Mutating a nanobody against a bacterial DUF1805 domain-containing protein

The target is a bacterial DUF1805 domain-containing protein: MAWNLQVQSIESPAGVALGVRIGNPQNPEKATIIVLIGHKGMIVCRNFDIAALEQRGVAAARVQGITSFGEALTAPIESCTAQARQMGVTEGMKGADALARFL

The starting binder is a nanobody, numbered sequentially rather than by an antibody scheme: QVQLVESGGGLVQAGGSLRLSCAVSGRTDGVLVAGWFRQAPGKEREFVATILLKYGIRLYADSVKGRFTISRDTAKNMVFLQMNSLKIEDTALYYCAVIVGEDADDFLKPSSYDYWGQGTQVTVSS

In silico complex, binder last:
């Protein structure tokens, strides 16, 4: 079994984000890592430490319970860094709404 | 209700191009997501491309990435799929579909889509 790496540009009129998914070889339907990286900040999966990202000055918003880029875009933000909050990200908004602020 | 009509399918040589169109009519103000799916004989319907209409965010299946482009014309209520560098394995019945309302689950799954067109056949020959 091999680790699966998926990389996709996520395009919009406002900008391009980079989607990175690292699939779990023991359970291909689950992801170990999913991130959507915009120019100004990123959507991250539950395996990321929001407090640590905040200490480093990163605009980040975290979602959980996701297995795909599509699910990340529809899932509610569970927590975010102060930097993301300053950009208008709030808990409960959809990932797509948060990503739009990071483009 | 929302009605979807696909067009632009046909027979094309491998390496060629086609542009599929999806005319969206009815109560279109609630449409959140438009997508293209396809179904080959004996296979399950599979995701091809989707566009989140609010932000124009586009996603593609790995098998079509770099070859297909989803787009829209807001003024005409049209969604398009530009298919380039077509391969024999792209042969399928192609469906346009939309999600309406406030909630969209995983829009890569057919089960998340509320309204479907009848499909347009794309056949790629060698």
């Amino acid at each position: 079994m091999a680790w699966n790496l998926q990389v996709q540009s996520i395009e919009s009129p406002a900008g391009v984000a980079l989607g990175v998914r690292i699939g779990n070889p023991q359970n291909p339907e689950k992801a170990t890592i999913i991130v959507l990286i915009g120019h100004k900040g990123m959507i991250v999966c539950r395996n990321f430490d929001i407090a640590a990202l905040e200490q480093r000055g990163v605009a980040a918003a975290r979602v959980q319970g996701i297995t795909s880029f599509g699910e990340a875009l529809t899932a509610p933000i569970e927590s975010c860094t102060a930097q993301a909050r300053q950009m208008g990200v709030t808990e409960g908004m959809k990932g797509a709404d948060a990503l739009a602020r990071f483009l | 209700q929302v009605q979807l009509v696909e067009s632009g399918g046909g027979l094309v040589q491998a390496g060629g191009s086609l542009r599929l169109s999806c005319a969206v009519s009815g109560r279109t103000d609630g449409v959140l997501v438009a997508g293209w799916f396809r179904q080959a004989p004996g296979k399950e319907r599979e995701f091809v491309a989707t566009i989140l209409l609010k932000y124009g965010i586009r996603l593609y299946a790995d098998s079509v990435k770099g070859r297909f482009t989803i787009s829209r014309d807001t003024a005409k209520n049209m969604v398009f799929l530009q298919m380039n560098s077509l391969k024999i394995e792209d042969t399928a019945l192609y469906y346009c579909a939309v999600i309406v309302g406030e909630d969209a689950d995983d829009f890569l799954k057919p089960s998340s889509y509320d309204y479907w067109g009848q499909g347009t056949q794309v056949t790629v020959s060698s």

Every structure and outcome here comes from a computer prediction, with nothing measured in a laboratory.

Under the first mutation, phenylalanine 107 to arginine in the binder's CDR3 loop, predicted affinity moves sharply downward. Phe107 rests against the target's helical residues Gly70, Leu73 and Thr74, whereas the arginine candidate cannot be placed reliably. A charged group probably suits this largely nonpolar patch poorly. The starting design remains the template, the design on which each new candidate is built and against which it is judged.

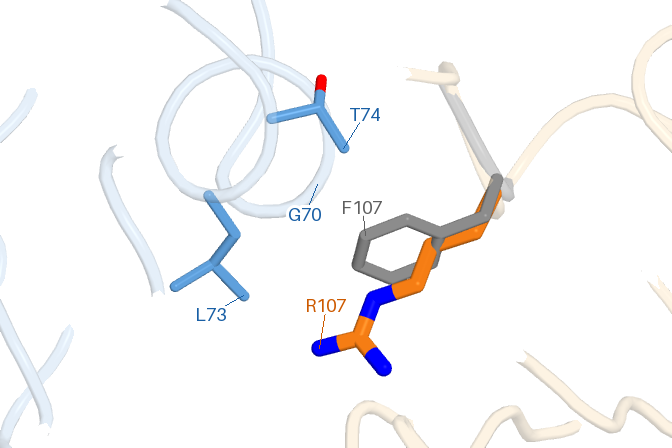
Phenylalanine 107 to arginine, overlaid on the earlier pose, with the old side chain gray, the new one orange, and target Gly70, Leu73 and Thr74 blue. Only one of the repeated predictions is pictured each time, with dashes for its possible hydrogen bonds; a bond that most other predictions lack is treated as absent in the text.

Consider lysine 54 to arginine and tyrosine 55 to lysine in CDR2, with aspartate 106 to glutamate in CDR3. Predicted affinity is greatly lowered, and no dependable complex emerges. In the template, Lys54 forms a salt bridge with target Asp97, Tyr55 hydrogen-bonds to that same residue, and Asp106 hydrogen-bonds to target Ser68. Any of these mutations could be responsible, and none is kept.

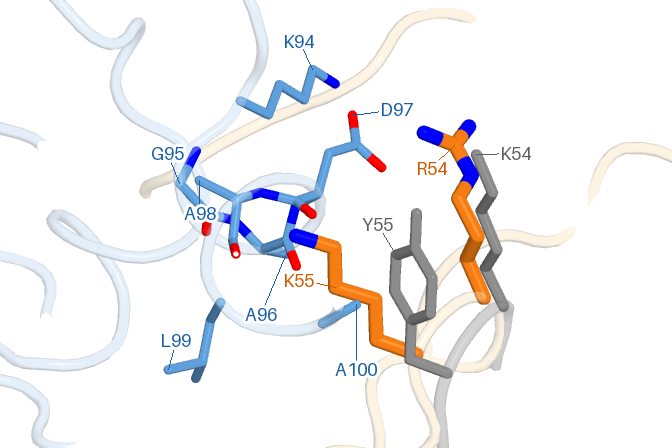
Tyrosine 55 to lysine and lysine 54 to arginine, overlaid on the earlier pose near target Ala96, Asp97 and Ala100.

Taken on its own, aspartate 106 to tyrosine appears to strongly disfavor binding in the model. Besides its bond to Ser68, Asp106 lies against the target's Glu71, so removing its negative charge might seem helpful. Yet the tyrosine candidate finds no convincing position and is dropped. Perhaps a small side chain matters more here than relief from repulsion.

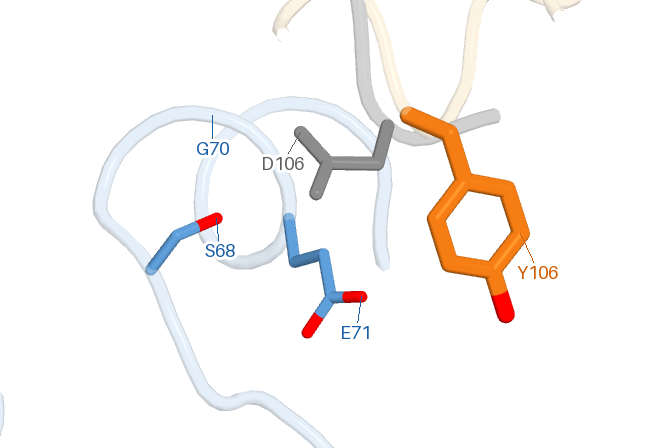
Aspartate 106 to tyrosine, overlaid on the earlier pose beside target Ser68, Gly70 and Glu71.

Alanine 104 to serine, in CDR3, is expected to leave binding about as it is. Both side chains only graze the target's Thr74, so the added hydroxyl apparently finds no useful partner. The template keeps alanine.

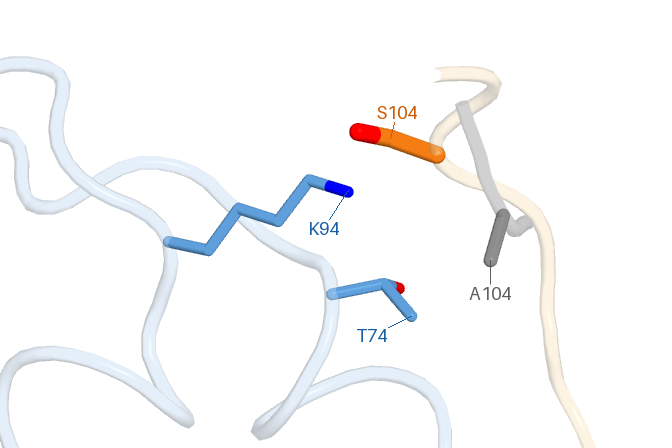
Alanine 104 to serine, with target Thr74 and Lys94.

Tyrosine 55 to arginine greatly weakens predicted affinity. The tyrosine lies across the target's Ala96, Asp97 and Ala100 while hydrogen-bonding to Asp97. Arginine could in principle pair with that aspartate, but this candidate has no reliable docking and is set aside. The site seems to prefer a ring with a polar tip to a flexible positive side chain, which also fits the earlier candidate containing Lys55.

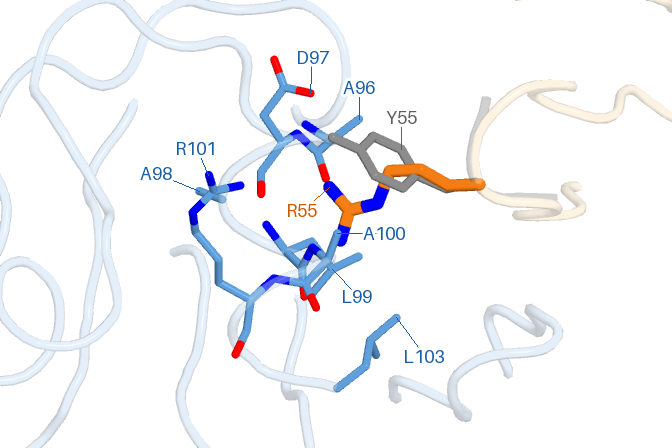
Tyrosine 55 to arginine, overlaid on the earlier pose near target Ala96, Asp97 and Ala100.

With leucine 108 to tryptophan in CDR3, computed affinity decreases steeply. Leu108 only brushes the target's Ser68 and Gly70, and with tryptophan the binder's placement becomes uncertain. Such light contacts do not explain the loss, although the rigid indole may be hard to accommodate. Leucine stays.

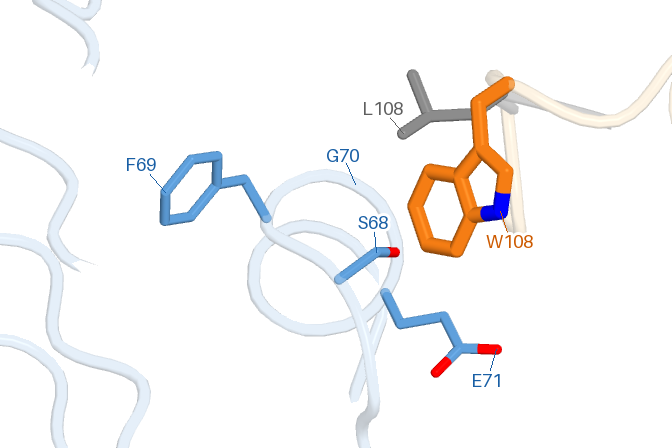
Leucine 108 to tryptophan, overlaid on the earlier pose near target Ser68 and Gly70.

Under glutamate 102 to aspartate, also in CDR3, predicted affinity moves upward. The shorter residue preserves a backbone-mediated hydrogen bond with the target's Lys94 and now also nestles against it. Elsewhere, binder Asp106 gains a hydrogen bond to the backbone of target Glu71, and binder Lys109 gains a salt bridge to its side chain, while Phe107 leaves target Gly70. Removing a methylene while keeping the charge may let the loop settle more favorably. This candidate becomes the template.

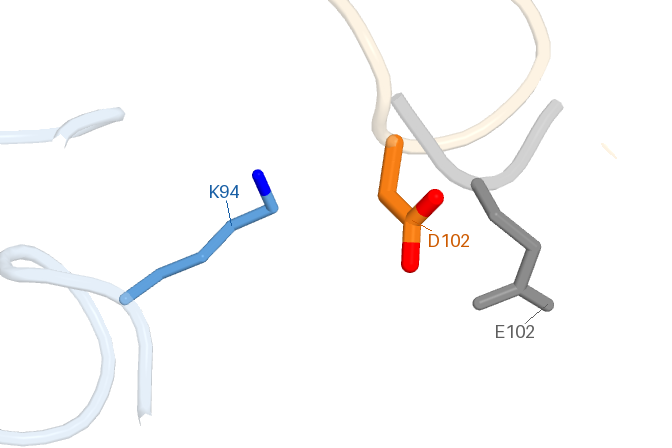
Glutamate 102 to aspartate, with target Lys94.

Consider phenylalanine 107 to tryptophan. Relative to the template, modelled affinity is greatly raised. Phenylalanine covers the target's Leu73 and Thr74, whereas tryptophan covers Gly70 and Leu73, and the binder shifts. Its Ile57 now meets target Ser12, Leu73 and Ala96. In exchange, binder Leu52 leaves Leu73, Tyr55 leaves Ala100, and Lys54 loses its salt bridge to Asp97. The benefit may come from this reseating as well as from the larger ring itself. Trp107 is carried forward.

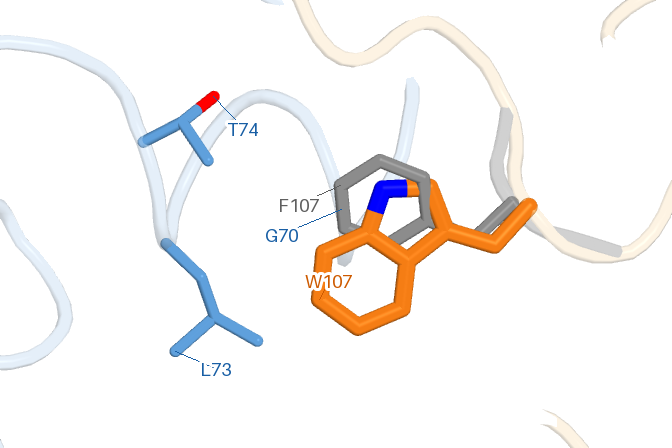
Phenylalanine 107 to tryptophan, with the old binder overlaid on the new pose beside target Gly70, Leu73 and Thr74.

Taken together, leucine 52 to histidine in CDR2, with aspartate 105 to arginine and leucine 108 to methionine in CDR3, appear binding-neutral in the prediction. Positions 52 and 108 remain at the fringe of the interface. Arg105 removes a negative charge near target Glu71 and forms a main-chain hydrogen bond with it. Binder Asp102 gains a salt bridge to target Lys94, but Ile57 loses target Ser12. Gains and losses may cancel, and the template is unchanged.

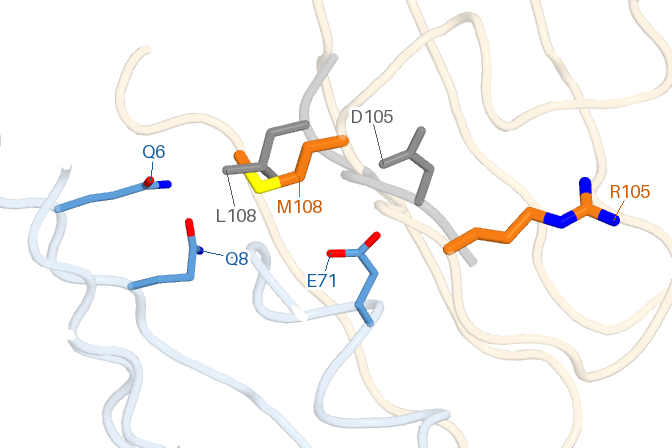
Aspartate 105 to arginine and leucine 108 to methionine, with target Gln6, Gln8 and Glu71.

The combination of arginine 58 to lysine, alanine 104 to leucine and aspartate 105 to arginine is expected to improve binding. In CDR2, position 58 keeps its backbone-to-backbone hydrogen bond with target Glu11. Where Ala104 hardly reaches the surface, Leu104 fits against target Glu71, Thr74 and Ala75. Arg105 makes only glancing contact but removes the like charge beside Glu71. Added packing and reduced repulsion are both plausible causes, though neither is isolated. All three mutations enter the template.

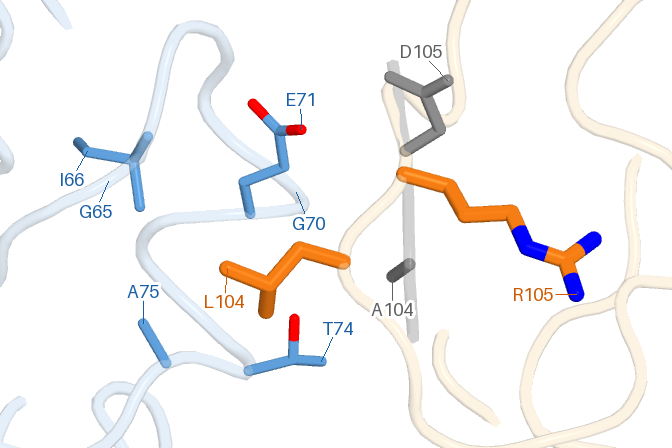
Alanine 104 to leucine and aspartate 105 to arginine, with target Glu71, Thr74 and Ala75.

Mutating isoleucine 57 to leucine, arginine 105 to asparagine and lysine 109 to tyrosine severely weakens predicted affinity. In the template, Ile57 of CDR2 sits among target Ser12, Leu73 and Ala96, Arg105 is peripheral, and Lys109 of CDR3 now pairs with target Glu29. The candidate gives no trustworthy arrangement and is discarded. Altered branching at position 57 could matter, but its effect cannot be separated from the others.

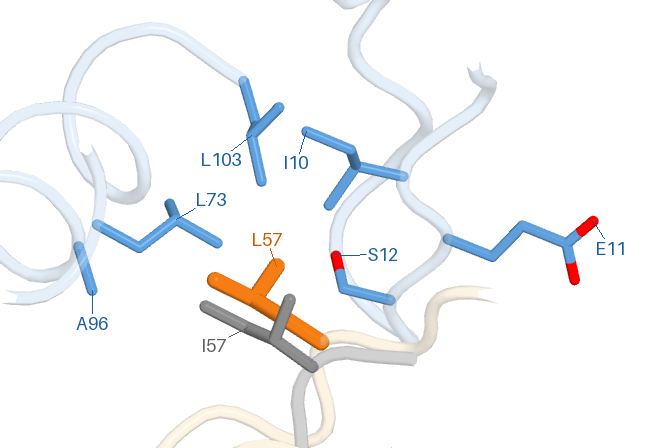
Isoleucine 57 to leucine, with target Ser12, Leu73 and Ala96.

With leucine 52 to tyrosine, computed affinity decreases sharply. Leucine only skims the target's Thr74 and Ala96, while tyrosine presses against Lys94 and Ala96 and hydrogen-bonds to Asp97. Binder Lys54 even recovers its salt bridge. However, Tyr55 loses its own bond to Asp97 and trades Ala96 for Ala100, and Ile57 loses target Ser12. The new ring seems to gain its contacts at its neighbors' expense, and the template keeps leucine.

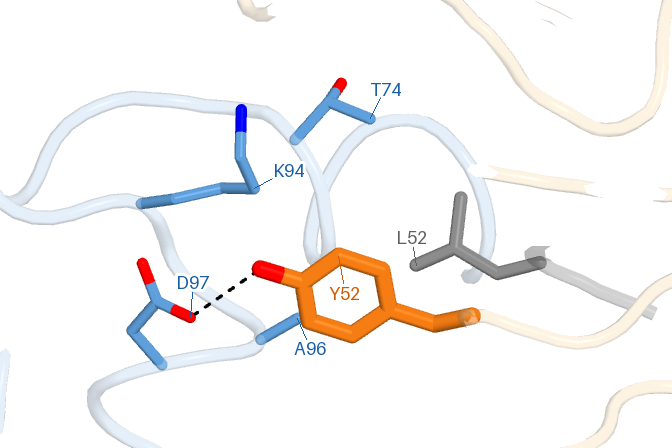
Leucine 52 to tyrosine, with target Thr74, Lys94, Ala96 and Asp97.

Under lysine 109 to asparagine, predicted affinity hardly moves. The salt bridge to target Glu29 disappears, and asparagine makes no lasting contact in its place. The bridge probably contributes little, as is common when water competes for both charges. The template retains lysine.

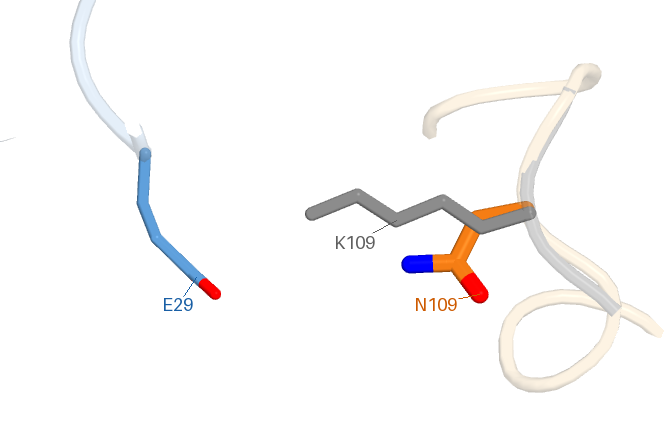
Lysine 109 to asparagine, with target Glu29.

Consider leucine 52 to tyrosine together with glycine 56 to methionine and leucine 104 to alanine. Predicted affinity is lowered far below the template's. Met56 in CDR2 reaches target Pro13, while Ala104 keeps target Thr74 but gives up Glu71 and Ala75. Tyr52 again takes over the hydrogen bond from Tyr55 to target Asp97. Since Tyr52 alone produces a large loss, it may suffice to explain this one. Nothing is carried forward.

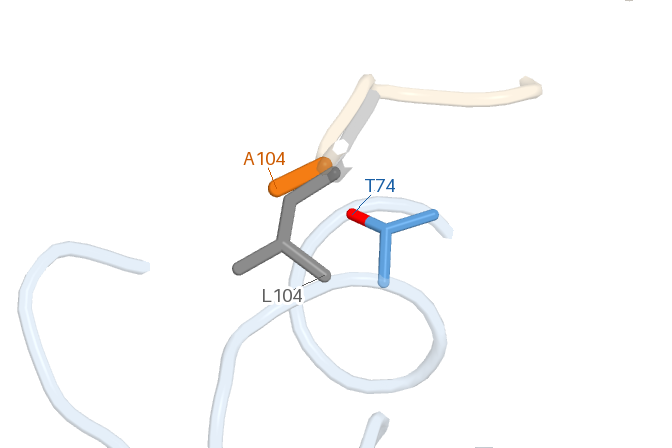
Leucine 104 to alanine, with the old binder overlaid on the new pose beside target Thr74.

Taken on its own, aspartate 106 to tryptophan appears to heavily disfavor modelled binding. Aspartate sits against target Ser68, whereas tryptophan lies against Glu29. Binder Arg105 gains contacts, but Leu104 loses target Glu71 and Ala75, and Ile57 loses target Ala96. Together with the tyrosine result, this suggests that a bulky ring at 106 disturbs the surrounding fit. Aspartate stays.

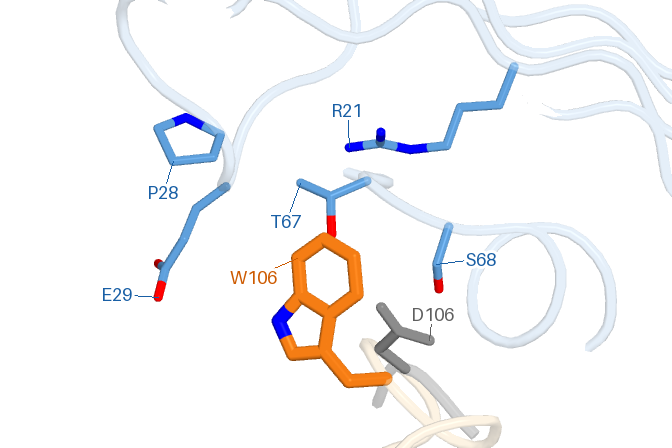
Aspartate 106 to tryptophan, with target Glu29 and Ser68.

Tryptophan 107 to glutamine is expected to weaken binding greatly. Glutamine still meets the target's Gly70 but no longer covers Leu73, and a restored hydrogen bond from binder Asp106 to target Ser68 does not compensate. As with arginine, a polar side chain seems a poor substitute for an aromatic face. The template keeps tryptophan.

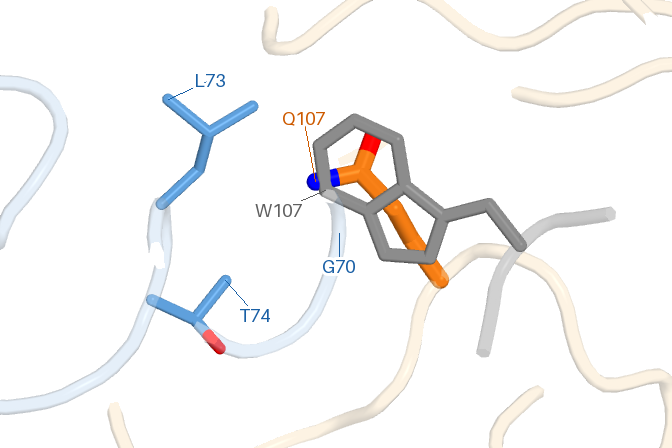
Tryptophan 107 to glutamine, with target Gly70, Leu73 and Thr74.

Leucine 59 to methionine, in CDR2, leaves predicted affinity essentially as it is. Both residues lie against Gln8 and Ile10 on a target strand, and methionine also reaches Phe69. Either hydrophobic side chain seems adequate, and the mutation is not adopted.

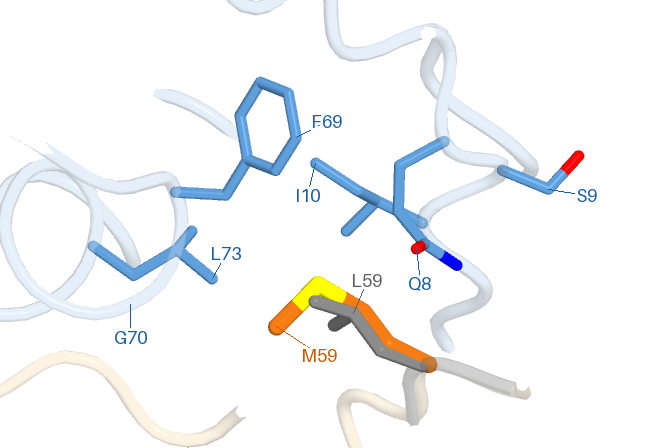
Leucine 59 to methionine, with target Gln8, Ile10 and Phe69.

With lysine 58 to threonine, tryptophan 107 to phenylalanine and lysine 109 to leucine, computed affinity is roughly maintained. Thr58 preserves the main-chain bond to target Glu11, Phe107 contacts Gly70 and Thr74 but not Leu73, and Leu109 gives up the bridge to Glu29. Binder Arg105 gains a backbone bond to target Glu71, while Ile57 loses Ser12. Given the earlier large gain with tryptophan, the contacts do not fully explain this result, and that advantage may depend on the surrounding sequence. The template stands.

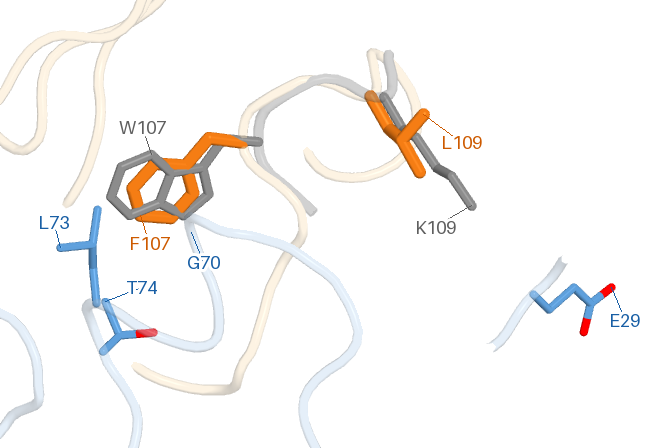
Tryptophan 107 to phenylalanine and lysine 109 to leucine, with target Glu29, Gly70, Leu73 and Thr74.

The best design overall carries arginine 58 to lysine, glutamate 102 to aspartate, alanine 104 to leucine, aspartate 105 to arginine and phenylalanine 107 to tryptophan. It is predicted to bind far better than the start, with a confidently modelled interface.

Its sequence is: QVQLVESGGGLVQAGGSLRLSCAVSGRTDGVLVAGWFRQAPGKEREFVATILLKYGIKLYADSVKGRFTISRDTAKNMVFLQMNSLKIEDTALYYCAVIVGDDLRDWLKPSSYDYWGQGTQVTVSS

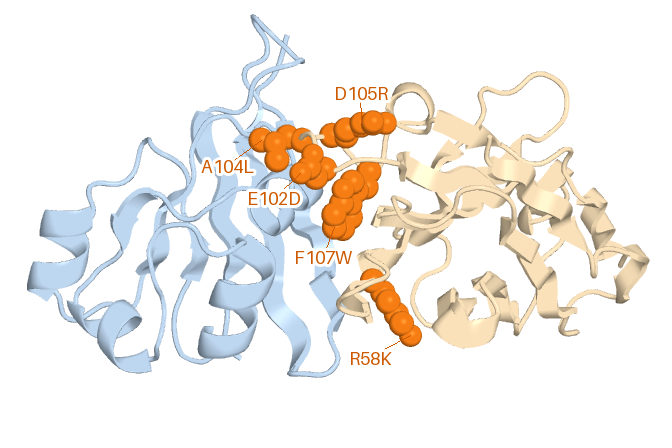
The whole final complex, with the target pale blue, the binder pale orange, and side chains that differ from the start as orange spheres.

Against this target, the predictions favor a binder that covers the surface around target Gly70, Leu73 and Thr74. That calls for an aromatic residue at binder position 107, where tryptophan wins the direct comparison and phenylalanine is tolerated in one combination. Nearby, they favor short aspartates at 102 and 106. Leucine at 104 and removal of the negative charge at 105 also look useful, though their benefit is seen only within a group of mutations.

In CDR2, the favored arrangement has Tyr55 bonded to target Asp97, Ile57 seated among Ser12, Leu73 and Ala96, and leucine or methionine at 59 against Ile10. Position 58 holds target Glu11 through its backbone and seems to accept several side chains. The framework's Tyr60 and Lys65 contact the same target strand but are untested, and the salt bridge from binder position 109 appears dispensable.

The predictions argue against arginine or glutamine at 107, a positive residue in place of Tyr55, tyrosine at 52, large aromatic rings at 106 and, at least in the starting pose, tryptophan at 108. They give no reward for new contacts that come with the loss of Tyr55's hydrogen bond or Leu104's packing.